# Substitutions in a minibinder for bacterial holo-[acyl-carrier-protein] synthase

Target: MIHGIGTDIVKISRIERSLQRTEGFAEKIFVSGEIEYCASKAYPAQHFAANFAMKEAFIKAFGISSAPGMRFHDFALRHYDDGRPFIELGGATKKLFDEKKLKTAHVSISHDTDYAVAFVVIEC

Starting binder: NSSSSSSELNADFLEFIADTAQQDIDYYLRNIDSLSTAELQDALARLAFRRNAILEFAGDNRDSPETREILRSLADAERDIRRALRRR

Predicted starting complex, target first:
């Protein structure tokens, strides 16, 4: 059964500009593991944009009206050894997710030269 | 000096979050008549999330013209959405 679906599209240049102009920008949004992963890539801005798109898509799929205490650092895009993405939950968001007896938040990422897109489906 | 530098850092981040909020406002207002009652209710909550993020990260810039402008735009959008909900 599906609790919710969310998608978000992020212009990569918008994220890249913020990363270049604002020291500490990444730390306000992303957890250290996400930053390390993205910074290790040939085109870091592309992956940072995908991570941001995931966070926005998750918020949409979860239903923000149900999560007044949600924070950007409460969820992180992680990767299995084969490169497939998954969402790791923590903090108040993890607690609410478990209280609602939700099963899995599935994520898919795509990007081209200009945009990153994330699609999240929350199973219940 | 380092005070000035810190204020500039917060202003740049605030601009990013405000742009994100403005994208939400533009979407909801463009589609206000086609969105369902449930979608409009979720929109109110999402705009509240945007307002809280702006207030959290504004710091010394809370009273800046730019911050006041986006907070006003959020309030106006919320008012329009509430009016649309009352018509349902």

Every structure and binding outcome here comes from prediction, with nothing measured.

## F13Y + F16M + D19Q

Q: After F13Y + F16M + D19Q in the binder's first helix, does predicted binding go down?

A: Yes, it goes down, and no reliable pose emerges. Originally F13 rests on target F25, K28 and I29, F16 nestles among target R14, I15, F25, I29 and F52, and D19 grazes target R14. Losing F16's ring may matter most.

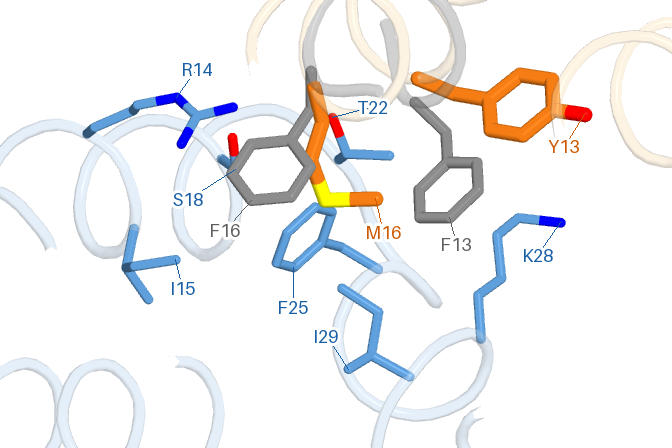
F16M and F13Y overlaid on the earlier pose near target I15, F25 and I29, with old side chains gray, new ones orange and target residues blue. Only one of the repeated predictions is pictured each time, with dashes for its possible hydrogen bonds; a bond that most other predictions lack is treated as absent in the text.

## F13Y + D19Q

Q: What does F13Y + D19Q do to the predicted interaction?

A: Nothing notable; it holds. Y13 still meets target K28 and I29, and Q19 remains peripheral. This implicates F16M in the previous loss. The starting design remains the running best.

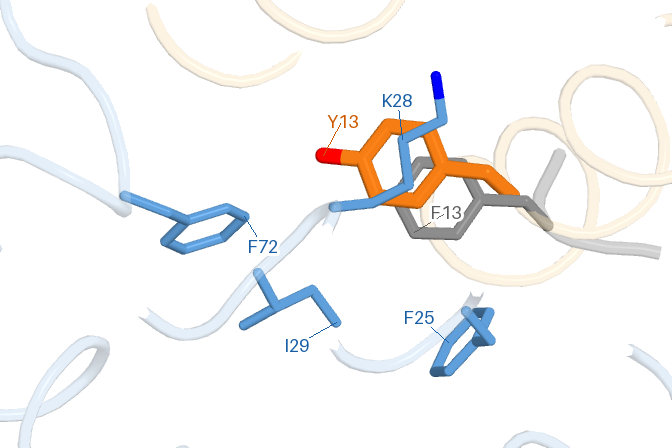
F13Y beside target F25, K28 and I29.

## E15R + F16W + E56R

Q: Could E15R + F16W + E56R give a tighter predicted hold?

A: No, a looser one, with uncertain placement. Tryptophan may overfill F16's pocket. Binder E15 and E56 lie near target arginines, so reversing their charges could add repulsion.

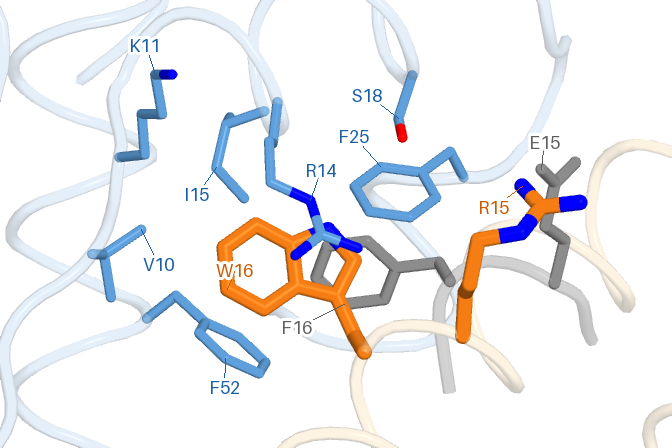
F16W and E15R near target R14, I15 and F52.

## F13Q + F57M

Q: Does predicted binding fall after F13Q + F57M?

A: No, it rises, making this the running best. Q13 shifts to target T22, and F16 loses target I29. On the second helix, where F57 only brushed target K28, flexible M57 covers target F25, K28 and I29, apparently taking over F13's role.

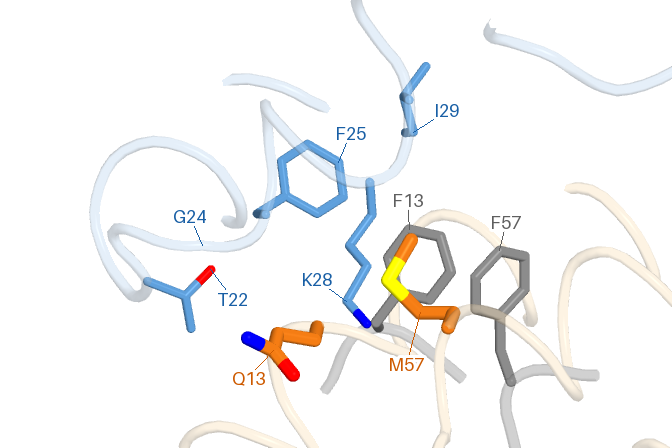
F13Q and F57M by target T22, F25, K28 and I29.

## A45L + R46A + E56L

Q: How does A45L + R46A + E56L affect the modelled interaction?

A: It loosens greatly, leaving no dependable pose. Leucine may crowd target I64 and S65, where A45 sits. The candidate also gives up R46's packing on target K60 and binder E56's salt bridge to target R71.

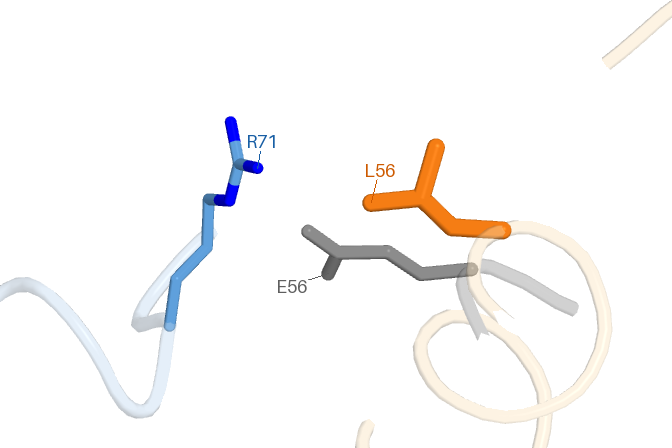
E56L overlaid on the earlier pose by target R71.

## Q13R + I17L + D19E

Q: Might Q13R + I17L + D19E tighten the computed hold?

A: Yes, and all three carry forward. R13 keeps the contact with target T22, while L17 trades target I29 for F72. D19 paired with target R14 in the running best; the longer E19 also reaches target R17. Their separate contributions are unknown.

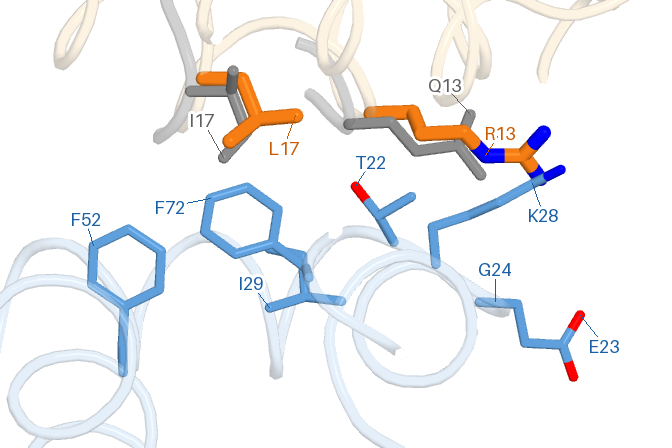
Q13R and I17L near target T22, I29 and F72.

## D42S + F49R

Q: After D42S + F49R, is binding expected to drop?

A: Yes, steeply, and the pose becomes unreliable. D42 hydrogen-bonds to target S65, and F49 lies among target I59, I64, M70, R71 and F72. A charged arginine probably suits that largely hydrophobic patch poorly.

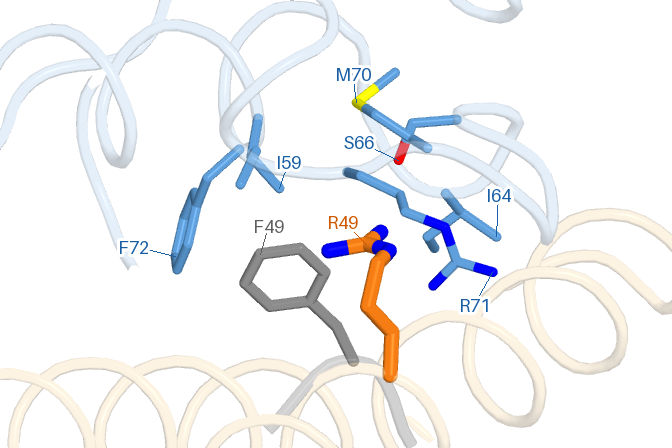
F49R amid target I59, M70, R71 and F72.

## Q41N + M57L

Q: What happens to the predicted interaction with Q41N + M57L?

A: It loosens sharply, with no trustworthy pose. Q41 only skims target S65, so suspicion falls on branched leucine fitting target F25, K28 and I29 less well than methionine. Neither substitution is tested alone.

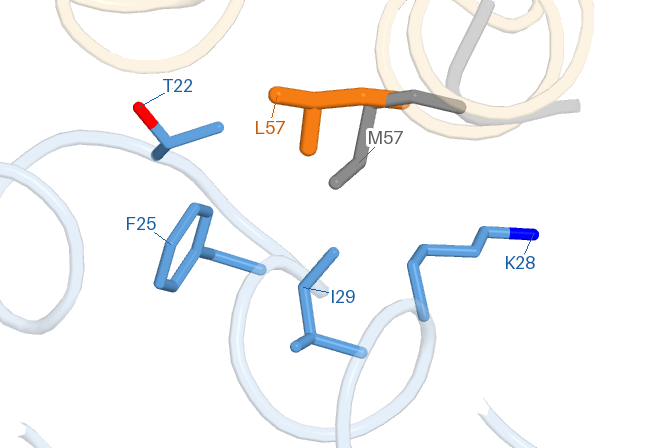
M57L against target F25, K28 and I29.

## E19Y + R46D

Q: Could E19Y + R46D strengthen the modelled grip?

A: No, it is far weaker, and placement is uncertain. Tyrosine forfeits E19's salt bridges to target R14 and R17. Aspartate removes R46's like-charge clash with target K60, but it is much shorter and might repel target E56.

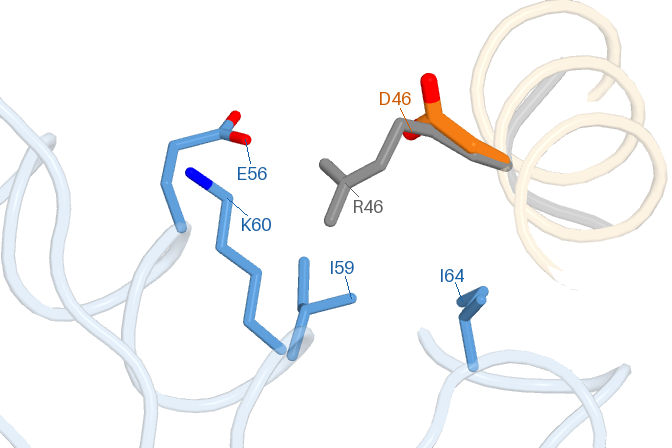
R46D overlaid on the earlier pose near target E56 and K60.

## E19Q + A45S

Q: Does E19Q + A45S lower predicted binding?

A: Yes, greatly, and no pose is convincing. Glutamine lacks the charge for pairing with target R14 and R17, though it was tolerated earlier. Serine adds a hydroxyl against target I64 and S65, where space may be short.

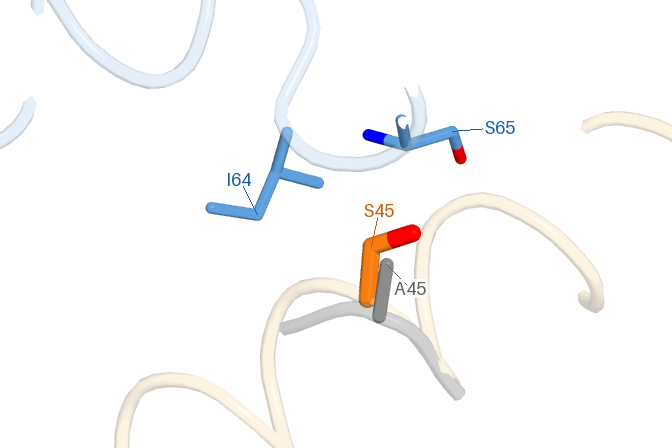
A45S overlaid on the earlier pose beside target I64 and S65.

## F16N + D42M

Q: What does F16N + D42M do to the computed interaction?

A: It loosens badly, without a credible pose. Small, polar asparagine probably cannot replace F16's ring against target I15, F25 and F52. Methionine also gives up D42's hydrogen bond to target S65.

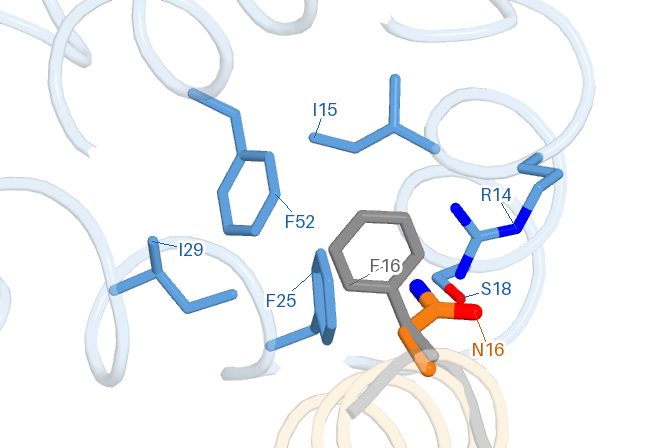
F16N overlaid on the earlier pose among target I15, F25 and F52.

## D12M + E56I

Q: Could D12M + E56I secure a tighter predicted hold?

A: No, a much looser one, with placement in doubt. Binder D12 and E56 form salt bridges with target R21 and R71, respectively. Hydrophobic replacements can keep neither, which plausibly explains the loss.

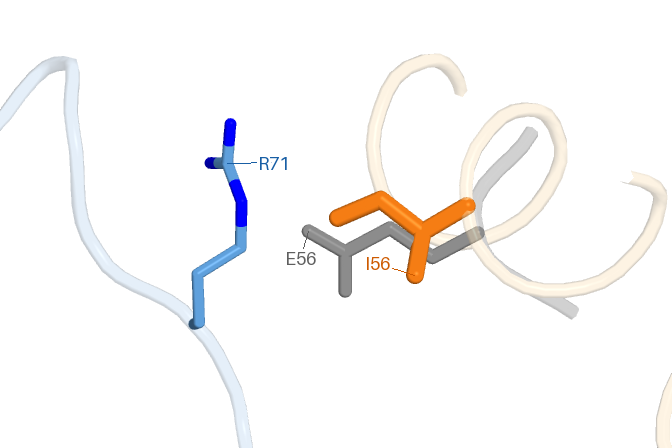
E56I overlaid on the earlier pose next to target R71.

## F16Y + A53G

Q: After F16Y + A53G, does modelled binding decline?

A: Yes, markedly, and the pose is unresolved. Tyrosine brings a hydroxyl to F16's mostly nonpolar pocket. Glycine removes the methyl group that A53 rests on target F72 and may destabilize the helix.

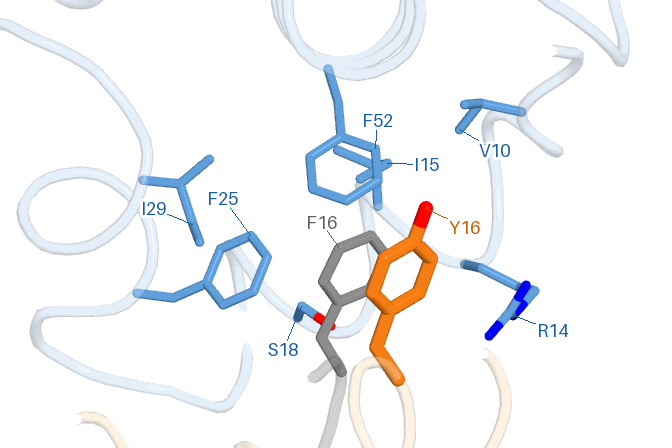
F16Y near target I15, F25 and F52.

## Q41R + E56D

Q: How does Q41R + E56D change the predicted interaction?

A: It tightens, and this candidate becomes the running best. R41, like Q41, hardly reaches target S65. Binder D56 stays acidic but switches its salt bridge from target R71 to K28. The contacts do not clearly explain the gain.

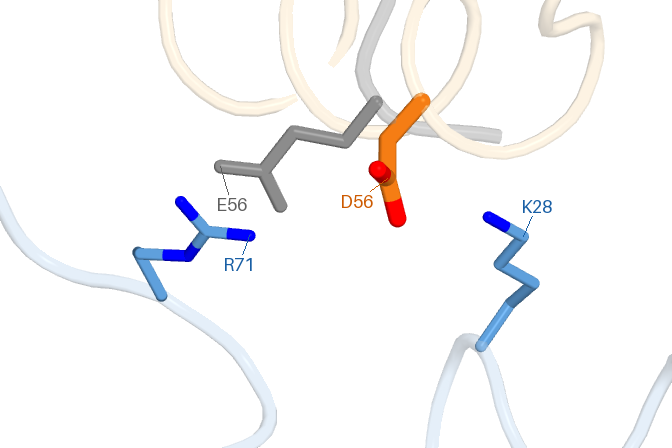
E56D with target K28 and R71.

## D42N + A45G

Q: Might D42N + A45G give a firmer computed hold?

A: Yes, and both are kept. N42 packs against target G63, replacing D42's hydrogen bond to target S65. Where A45 touched target I64 and S65, G45 makes a backbone-to-backbone hydrogen bond with S65, suggesting that glycine allows a closer approach.

Elsewhere, R46 gains target I59, F49 trades target I64 for F75, and N52 bonds to the backbone of target A67. D56's bridge to target K28 and D12's packing on target R21 disappear.

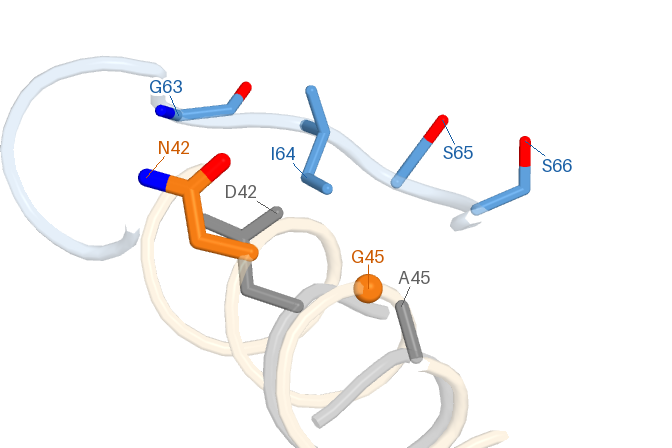
A45G and D42N along target G63, I64 and S65.

## R41N + F49D

Q: Is binding predicted to fall with R41N + F49D?

A: Yes, heavily, leaving no reliable pose. R41 is peripheral, whereas F49 contacts target I59, M70, R71, F72 and F75. Burying a small, charged aspartate there is the likelier problem, although both candidates containing N41 fare poorly.

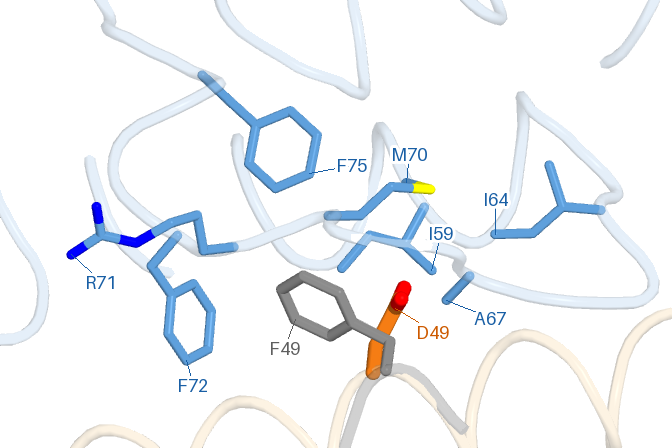
F49D overlaid on the earlier pose among target I59, M70, F72 and F75.

## F16E + R46Q

Q: What does F16E + R46Q do to the modelled interaction?

A: It loosens severely, and placement is unclear. Glutamate puts a charge into F16's hydrophobic pocket. Glutamine avoids repelling target K60 but may sacrifice R46's packing against target I59 and K60.

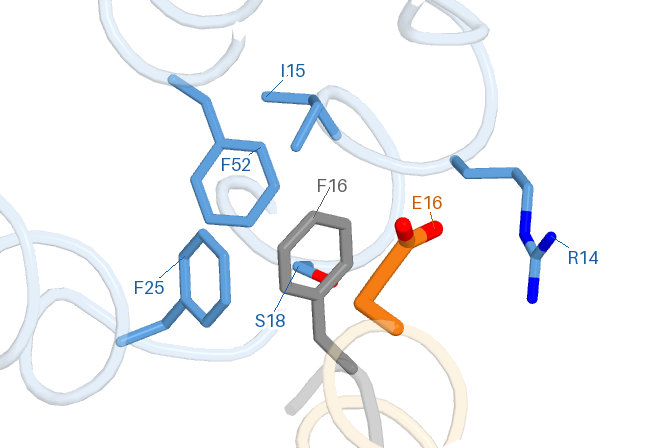
F16E by target R14, I15, F25 and F52.

## T20V + R50H

Q: Could T20V + R50H tighten the predicted hold?

A: No, it stays similar, and the running best stands. V20 exchanges a hydrogen bond to target R14 for packing on target F52, and H50 loses the salt bridge to target E56. The backbone bonds of F16 and G45 also go. New contacts may compensate: L17 meets target I29 and F52, and R13 bonds to target E23's backbone.

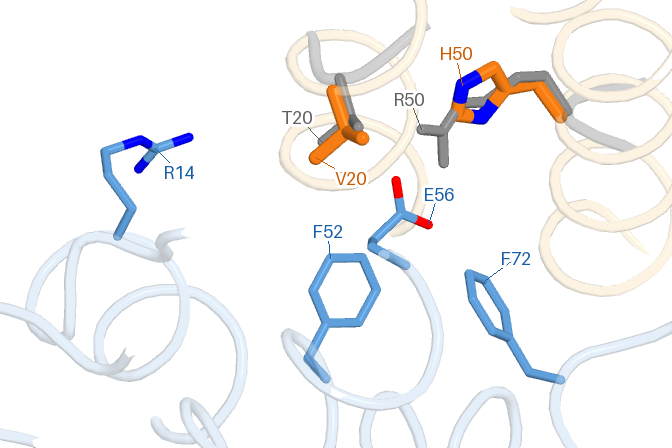
T20V and R50H near target R14, F52 and E56.

## What this target wants from a binder

The best design carries F13R + I17L + D19E + Q41R + D42N + A45G + E56D + F57M. It is predicted to bind far better than the start, in a confidently modelled pose.

Final binder: NSSSSSSELNADRLEFLAETAQQDIDYYLRNIDSLSTAELRNALGRLAFRRNAILDMAGDNRDSPETREILRSLADAERDIRRALRRR

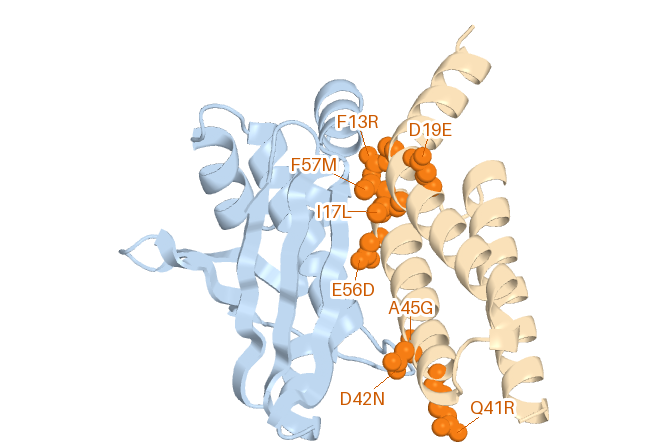
The final complex, with the target pale blue, the binder pale orange and side chains that differ from the start as orange spheres.

The predictions favor phenylalanine at two binder positions: F16 against target I15, F25 and F52, and F49 against target I59, M70, F72 and F75. Around them, M57 covers target F25, K28 and I29, while L17 and A53 meet target F72.

They also favor acidic side chains facing the target's arginines: binder D12 and E15 at R21, E19 at R14, and D56 at R71 in the final model. Beside the target's G63–S65 loop, the preferred combination is binder N42, tiny G45 and long R46. Binder positions 13, 20 and 50 appear more forgiving.

The predictions argue against replacing F16 or F49, enlarging residue 45, shortening R46 or removing the acid at binder position 56. Because substitutions come in groups, these preferences are inferences, best supported at F16.